Client: A helical proline sits within the site of interest on the arsenate reductase ArsC from Methanoregula. What does a nanobody need to bind there?

The target is: MKTVLFICSFNSVRSQIAEGLLNTRCPDRYRAFSAGVAPGGLSPHAVAVMDDVGIDISLQKSKKLTVFSTTRFDYIITMCDHVKLAAATSFPSGGTRVHRHFDTPSEVREDKTAILTDFRTLRDDIDAWLTKIFPDCPKQGT

The starting nanobody is: DVQLQASGGGSVQAGGSLRLSCVASQNISIFDLVGWYRQVPGSQRERVALIFNGRPRYAGSVEGRFTISRDNAKNSIYLQMNNLKPEDSAVYYCRAINSGSYWGQGTQVTVSS

The predicted pose of the binder on its target:
């Protein structure tokens, strides 16, 4: 069992989706966690688009990196450019480092259907990216 | 700060019905997502039902038996529970989510066979 920490700025969207996807895809090989530098609360839009694919993230928590200050991870994965320094400072001898910036879609638009479409696109982009990082994880069961 | 007050729990025999209510201290129209969760001692809390943008969703174990609704005029979220089974016994919690996440205190439901 390998441990994986996903980090984004607010731990509201990107890292929460990644945590949910990996824990569903590969529960026997990986245990995923997430955190942020400035927790902003779990996004209802993230909950909704993950529910669309049968994954319940509604009990996941938006939390600060410091809750893991004494935890060693096999993977430290940063999902926005702004958190690379904070991740390096908080986990100076942590395991494998992976980085890819994702933009978080706006949650403030006139067309609420367009908001969900943007969040579905982000979910699918993260899912495809996780397939590349963790090629030993089958997609079936998501 | 938002406070949620859950009520309507109680004891009922299998096959019976209960209606849970959850009253918010502020206008619940500000919440994108509302729901009901339940917890049996020693287990993790589990999702029972949620509403997002007027669309209700249910756990498979309760679909067809439970109905979630919201009434923005009364600042209330409801869970109608029909054909109750002993395995439905738990503490039920209402929840409301926008940029924050808010929980009710819980209300006990006990179903005897």
């Amino acid at each position: 069992m390998k441990t994986v920490l996903f980090i984004c700025s607010f731990n509201s969207v990107r890292s929460q989706i990644a945590e949910g996807l990996l824990n569903t895809r590969c529960p026997d090989r990986y245990r995923a966690f997430s955190a942020g530098v400035a927790p902003g609360g779990l996004s209802p839009h993230a909950v909704a688009v993950m529910d669309d694919v049968g994954i319940d993230i509604s009990l996941q928590k938006s939390k600060k990196l410091t809750v893991f200050s004494t935890t060693r991870f096999d993977y430290i994965i940063t999902m926005c450019d702004h958190v690379k320094l904070a991740a390096a400072t908080s986990f100076p001898s942590g395991g494998t480092r992976v980085h890819r910036h994702f933009d978080t879609p706006s949650e403030v638009r006139e067309d609420k259907t367009a908001i969900l479409t943007d969040f579905r696109t982000l979910r699918d982009d993260i899912d495809a990216w996780l397939t590349k990082i963790f090629p030993d994880c089958p997609k079936q069961g998501t | 700060d938002v406070q949620l007050q859950a009520s309507g729990g109680g004891s009922v025999q299998a096959g019976g019905s209960l209606r849970l209510s959850c009253v918010a201290s502020q206008n619940i129209s500000i919440f994108d997502l509302v729901g009901w969760y339940r917890q049996v001692p020693g287990s993790q809390r589990e999702r029972v039902a949620l509403i997002f943008n007027g669309r209700p969703r249910y756990a498979g174990s309760v679909e067809g038996r439970f109905t979630i609704s919201r009434d923005n005029a009364k600042n209330s979220i409801y869970l109608q529970m029909n054909n109750l089974k002993p395995e439905d016994s738990a503490v039920y919690y209402c929840r409301a989510i926008n940029s924050g996440s808010y929980w009710g205190q819980g209300t006990q439901v006990t179903v005897s066979s």

Consultant: The interfaces come from modelling and the outcomes from scoring those models, so both are computed rather than measured. Each variant is compared with the parent sequence, meaning the best design so far. Numbering runs sequentially along each chain, without an antibody scheme.

Client: What does D32F do in the binder's CDR1?

Consultant: Asp32 has no assignable partners, because the starting design has no reliable docking position. The variant is inferior by the score. It cannot be placed reliably either, so contacts offer no explanation.

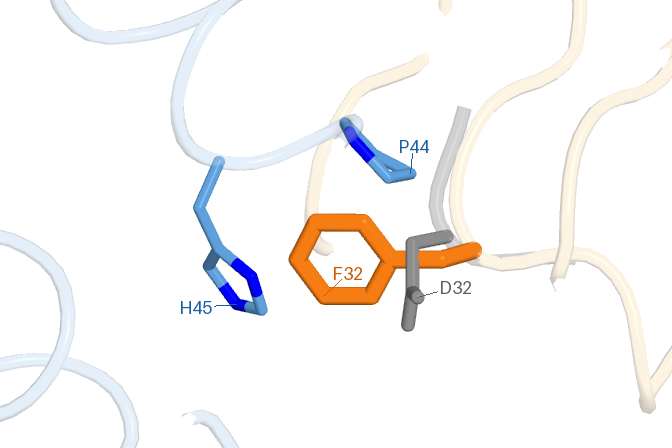
D32F is shown with the old side chain in gray, the new one in orange, and target Pro44 and His45 in blue. Dashes in these pictures mark polar contacts in a single prediction; some don't hold up in repeat predictions, and the text doesn't count them.

Client: And S99Y, in CDR3?

Consultant: Ser99 likewise has no defined partners. This variant comes out ahead in the prediction and becomes the parent sequence. The binder now settles into place, with Tyr99 against target Gly41, Leu42, Ser43, Pro44 and Glu107, and hydrogen bonded to that glutamate. A broad ring with a polar tip probably provides an anchor.

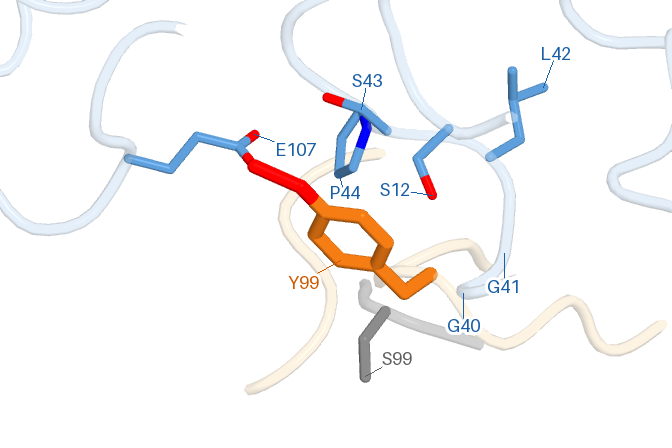
S99Y is shown beside the target's Gly40 to Pro44 stretch, Ser12 and Glu107.

Client: What about I97L in the same loop?

Consultant: Ile97 only grazes target Leu42 and Pro44. The mutation is predicted to be advantageous and is kept. Leu97 rests against Pro44, although binder Arg57 stops packing against target Asp51. Moving the branch point away from the backbone may let the side chain fit the proline ring better.

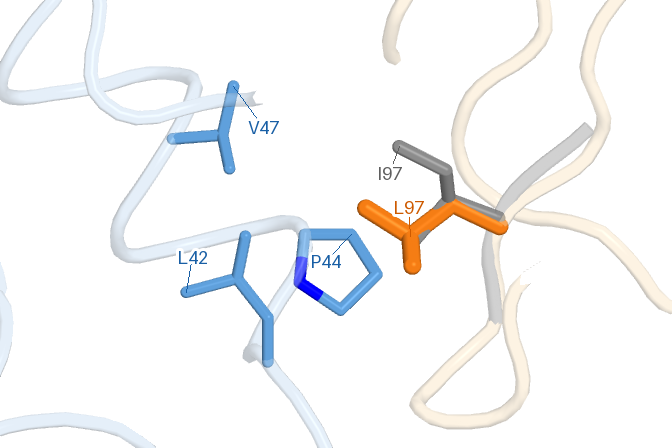
I97L is shown with target Leu42, Pro44 and Val47.

Client: How do L97R and Y99F fare together?

Consultant: Leu97 touches target Pro44, while Tyr99 now also reaches target Ser12 and hydrogen bonds to both Ser43 and Glu107. The variant comes out far behind in the prediction, with no dependable binding position. A charge at a nonpolar contact or the missing hydroxyl could be responsible, but their effects cannot be separated.

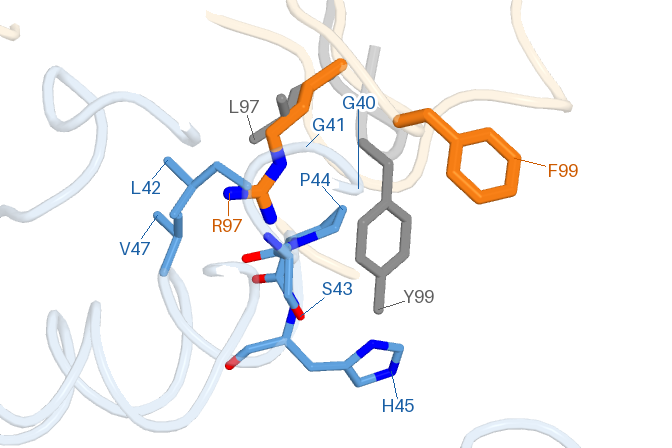
L97R and Y99F are overlaid on the parent's pose, near target Gly40 to His45 and Val47.

Client: What if Y99S restores the original serine?

Consultant: It removes the ring that spans target Ser12, Gly41 to Pro44, and Glu107. The result is expected to be a weaker binder. Ser99 merely brushes target Gly40 and Gly41, and seems too short to reach the tyrosine's hydrogen-bond partners.

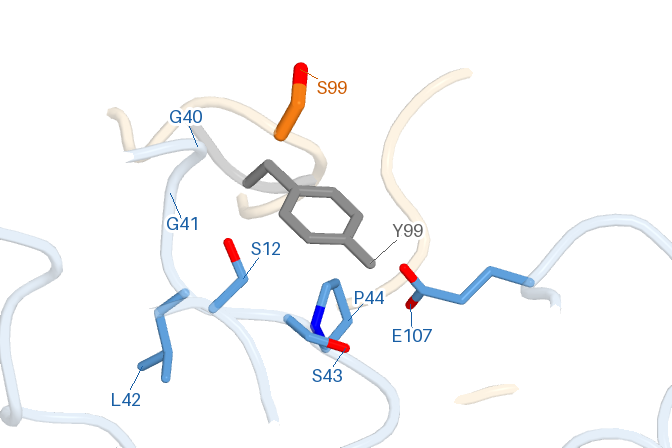
Y99S is shown with target Gly40, Gly41, Ser43 and Glu107.

Client: And a larger ring, with Y99W?

Consultant: The comparison is again with Tyr99 and its bonds to target Ser43 and Glu107. By the score, tryptophan is inferior. It lies against target Ser12, Ser43, Pro44 and Glu107, and binder Arg57 regains its packing with target Asp51. However, both hydrogen bonds disappear, along with the Gly41 and Leu42 contacts, suggesting that bulk cannot replace tyrosine's fit.

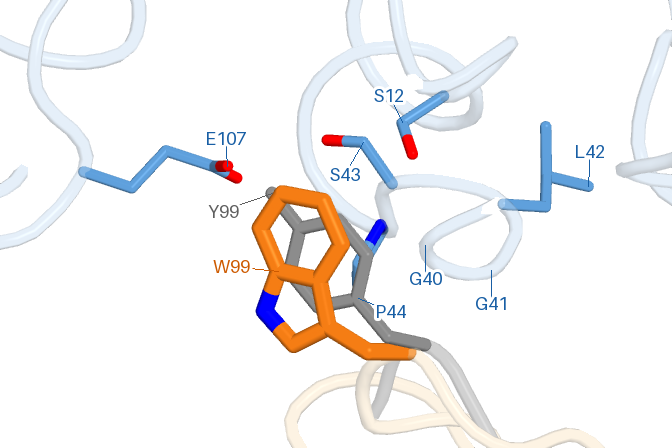
Y99W is shown with target Ser12, Ser43, Pro44 and Glu107.

Client: What about an amide, with Y99N?

Consultant: Giving up the same tyrosine contacts for asparagine is predicted to be damaging. Asn99 makes just a hydrogen bond to the backbone of target Gly41. The position appears to need packing and polar reach together, so Tyr99 stays.

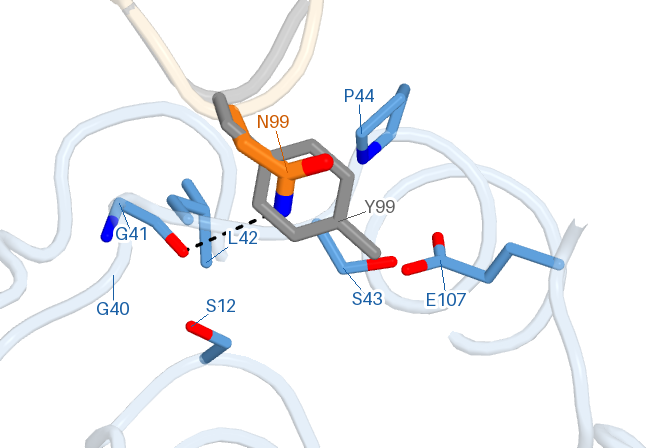
Y99N is shown with target Gly41, Ser43, Pro44 and Glu107.

Client: In CDR2, what happens with N53V and R57E?

Consultant: Asn53 lightly touches target Lys112. Arg57 forms salt bridges with target Asp51 and Asp52 and a hydrogen bond to the Ala48 backbone. This variant is far inferior by the score and cannot be docked with confidence. Repulsion between glutamate and those aspartates is plausible, though the valine may contribute.

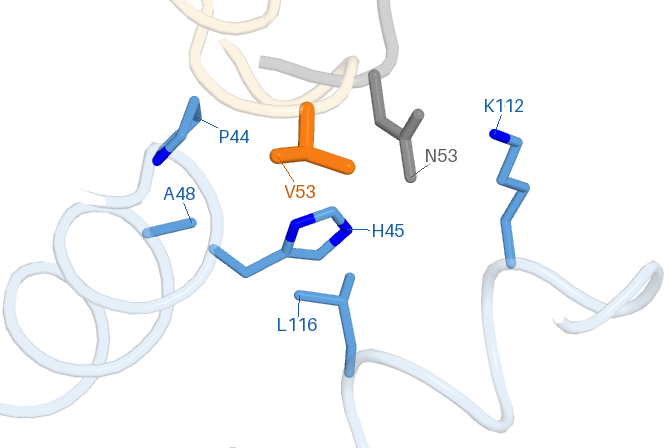
N53V is overlaid on the parent's pose, near target His45, Lys112 and Leu116.

Client: How about I30R with F52Y?

Consultant: Ile30 in CDR1 has no lasting contact, while Phe52 in CDR2 sits against target Pro44, His45, Ala48 and Leu116. The pair is superior by the score, and both are carried forward. Tyr52 keeps that packing and adds a hydrogen bond to His45. Target Lys112 also gains a salt bridge with binder Asp32 and packing from Asn53. Arg30 finds no steady partner, so the new hydroxyl is the likelier cause, although it is not tested alone.

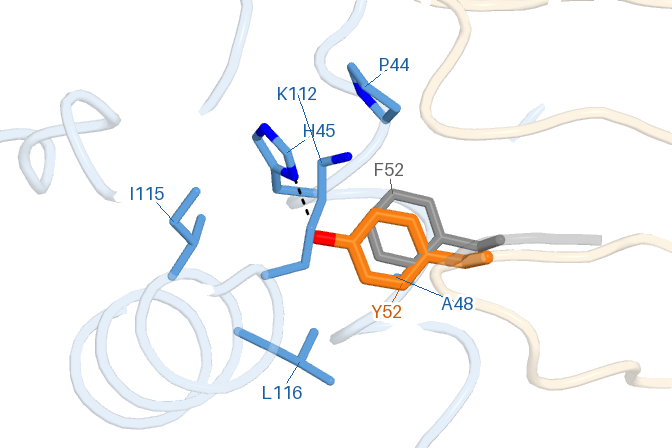
F52Y is shown with target Pro44, His45, Ala48 and Leu116.

Client: What do L50K and G100D do?

Consultant: Leu50 in CDR2 scarcely reaches target Val47, and Gly100 in CDR3 has no consistent contact. The variant is expected to be a stronger binder and becomes the parent sequence. Lys50 lies along Val47 and forms salt bridges with target Asp51 and Asp56, while Asp100 stays unengaged. Binder Arg47 and Arg57 give up their bridges to Asp51, and Tyr99 loses contact with target Gly41. Lysine's hydrocarbon stem and charged tip plausibly suit this mixed patch, but the gain belongs to the pair.

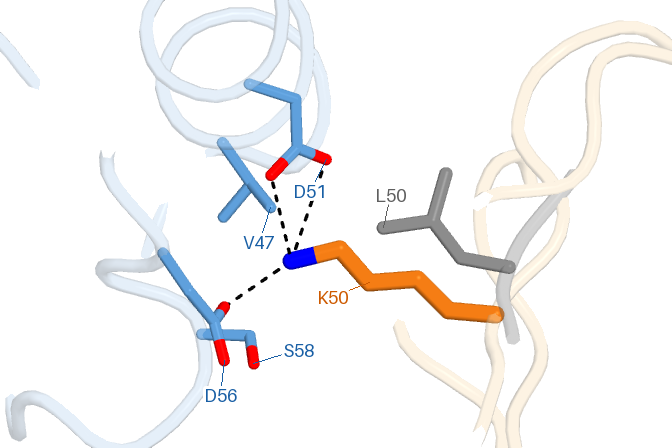
L50K is shown with target Val47, Asp51, Asp56 and Ser58.

Client: And a lysine in CDR1, with L33K?

Consultant: Leu33 also contacts target Val47. The mutation is predicted to be severely damaging, and the binder no longer has a well-defined placement. Lysine here probably brings a charge into a nonpolar contact without a compensating partner.

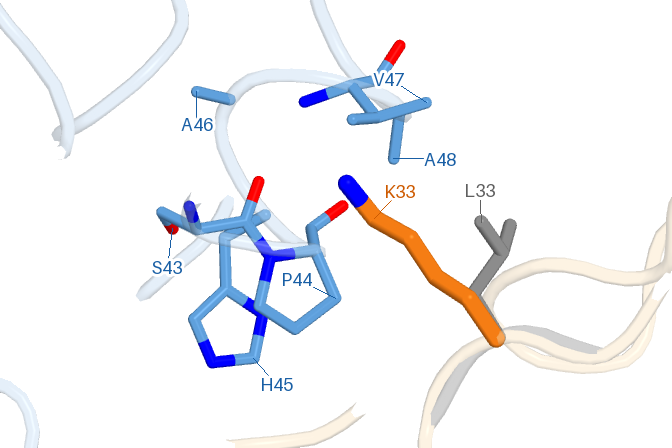
L33K is overlaid on the parent's pose, beside target Ser43 to Ala48.

Client: What comes of N53R and R95Y?

Consultant: Asn53 rests against target Lys112, and Arg95 in CDR3 hydrogen bonds to the backbone of target Ser58. In the prediction, this variant comes out behind. Arg53 puts a positive charge near Lys112, and two salt bridges vanish: binder Asp32 to Lys112, and binder Arg47 to target Asp56. Tyr95 packs and hydrogen bonds with Ser58, while binder Tyr37 gains a bond to Asp56 and Lys50 adds contacts with Asp51 and Ser58. The electrostatic costs may outweigh those gains.

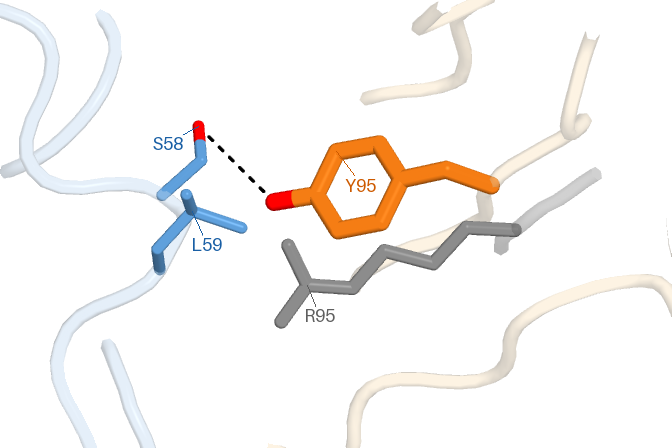
R95Y is shown with target Ser58 and Leu59.

Client: How does G54D with L97M compare?

Consultant: Gly54 in CDR2 has no stable contact, and Leu97 sits on target Pro44. The variant is about level by the score, so the parent sequence stays. Asp54 finds no partner, Met97 shifts to target Leu42, and binder Asn53 gains a hydrogen bond to target Lys112. One nonpolar contact seems to substitute for another.

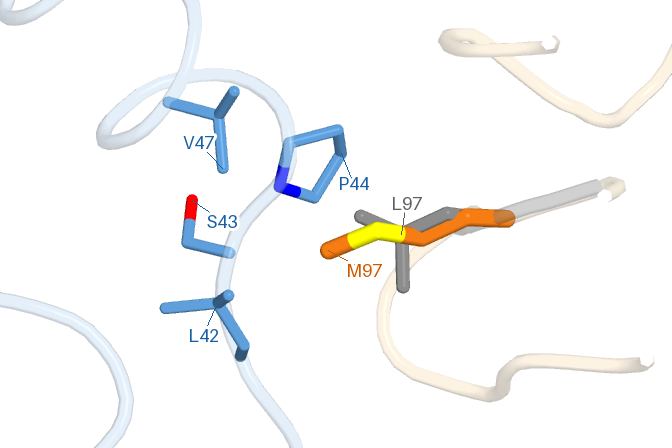
L97M is shown with target Leu42, Ser43, Pro44 and Val47.

Client: And D32E with L33F?

Consultant: Asp32 touches target Pro44 and pairs with Lys112, while Leu33 meets Val47. The mutations are predicted to be tolerated, without a clear gain, and are not kept. Both new residues preserve those contacts, and Glu32 also reaches target His45. Binder Arg47 gains bonds to target Asp51 and Ser58, but Lys50 loses its Asp56 bridge and Asn53 its Lys112 packing. Conserving the acidic and nonpolar characters probably explains the even result.

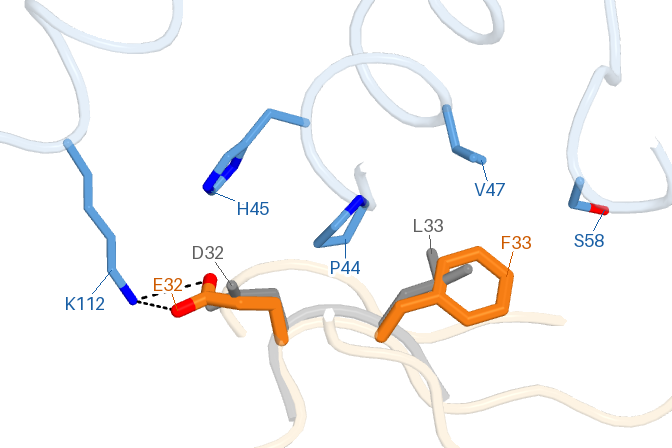
D32E and L33F are shown with target Pro44, His45, Val47 and Lys112.

Client: What about R57S and Y99I?

Consultant: Arg57 lies against target Asp51 and pairs with Asp52. Tyr99 covers target Ser12 and Leu42 to Pro44, bonding to Ser43 and Glu107. A much weaker binder is expected. Ser57 hydrogen bonds to Asp51 but cannot form a salt bridge, and Ile99 contacts only target Gly40 and Gly41. Both losses could matter.

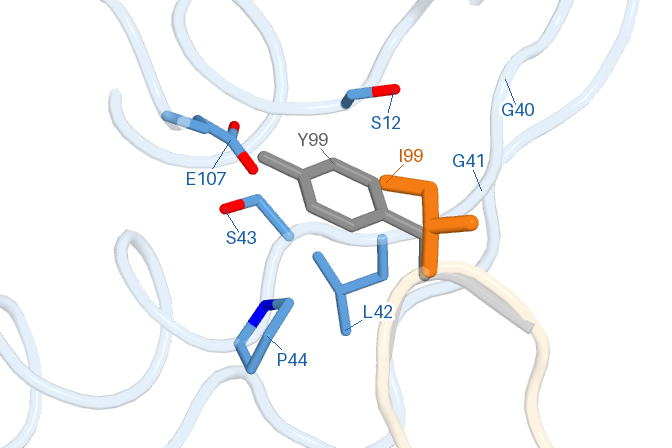
Y99I is shown with target Gly40, Gly41, Ser43 and Glu107.

Client: Which design is best overall?

Consultant: The one carrying I30R, L50K, F52Y, I97L, S99Y and G100D. It is far superior to the start by the score, and its interface is modelled with confidence.

Its sequence is: DVQLQASGGGSVQAGGSLRLSCVASQNISRFDLVGWYRQVPGSQRERVAKIYNGRPRYAGSVEGRFTISRDNAKNSIYLQMNNLKPEDSAVYYCRALNYDSYWGQGTQVTVSS

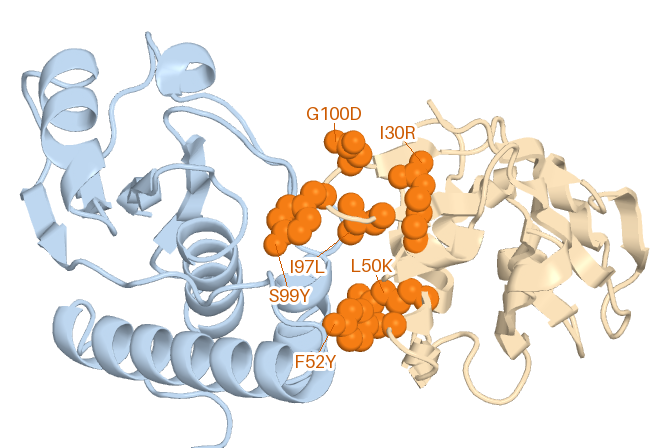
The whole complex shows the target in pale blue and the binder in pale orange, with side chains that differ from the start as orange spheres.

Client: So what does this target want from a binder?

Consultant: The predictions favor surrounding target Pro44 with binder Tyr99, Leu97 and Tyr52. Tyrosine at 99 has the firmest support, combining ring packing with hydrogen bonds to target Ser43 and Glu107, and outdoing serine, asparagine and tryptophan. Binder positions 97 and 33 suit nonpolar side chains, with some latitude in shape.

Around that core, they favor complementary charges, though this evidence comes from paired mutations and modelled contacts. Binder Lys50, Arg55, Arg57 and framework Arg47 face target Asp51, Asp52 and Asp56, while an acid at binder position 32 meets target Lys112. Binder Tyr37, Arg95 and Trp103 cover target Ser58 and Leu59.

The predictions argue against replacing Tyr99 or putting lysine at 33 and, less certainly, against arginine at 53 or 97 and removing the positive charge at 57.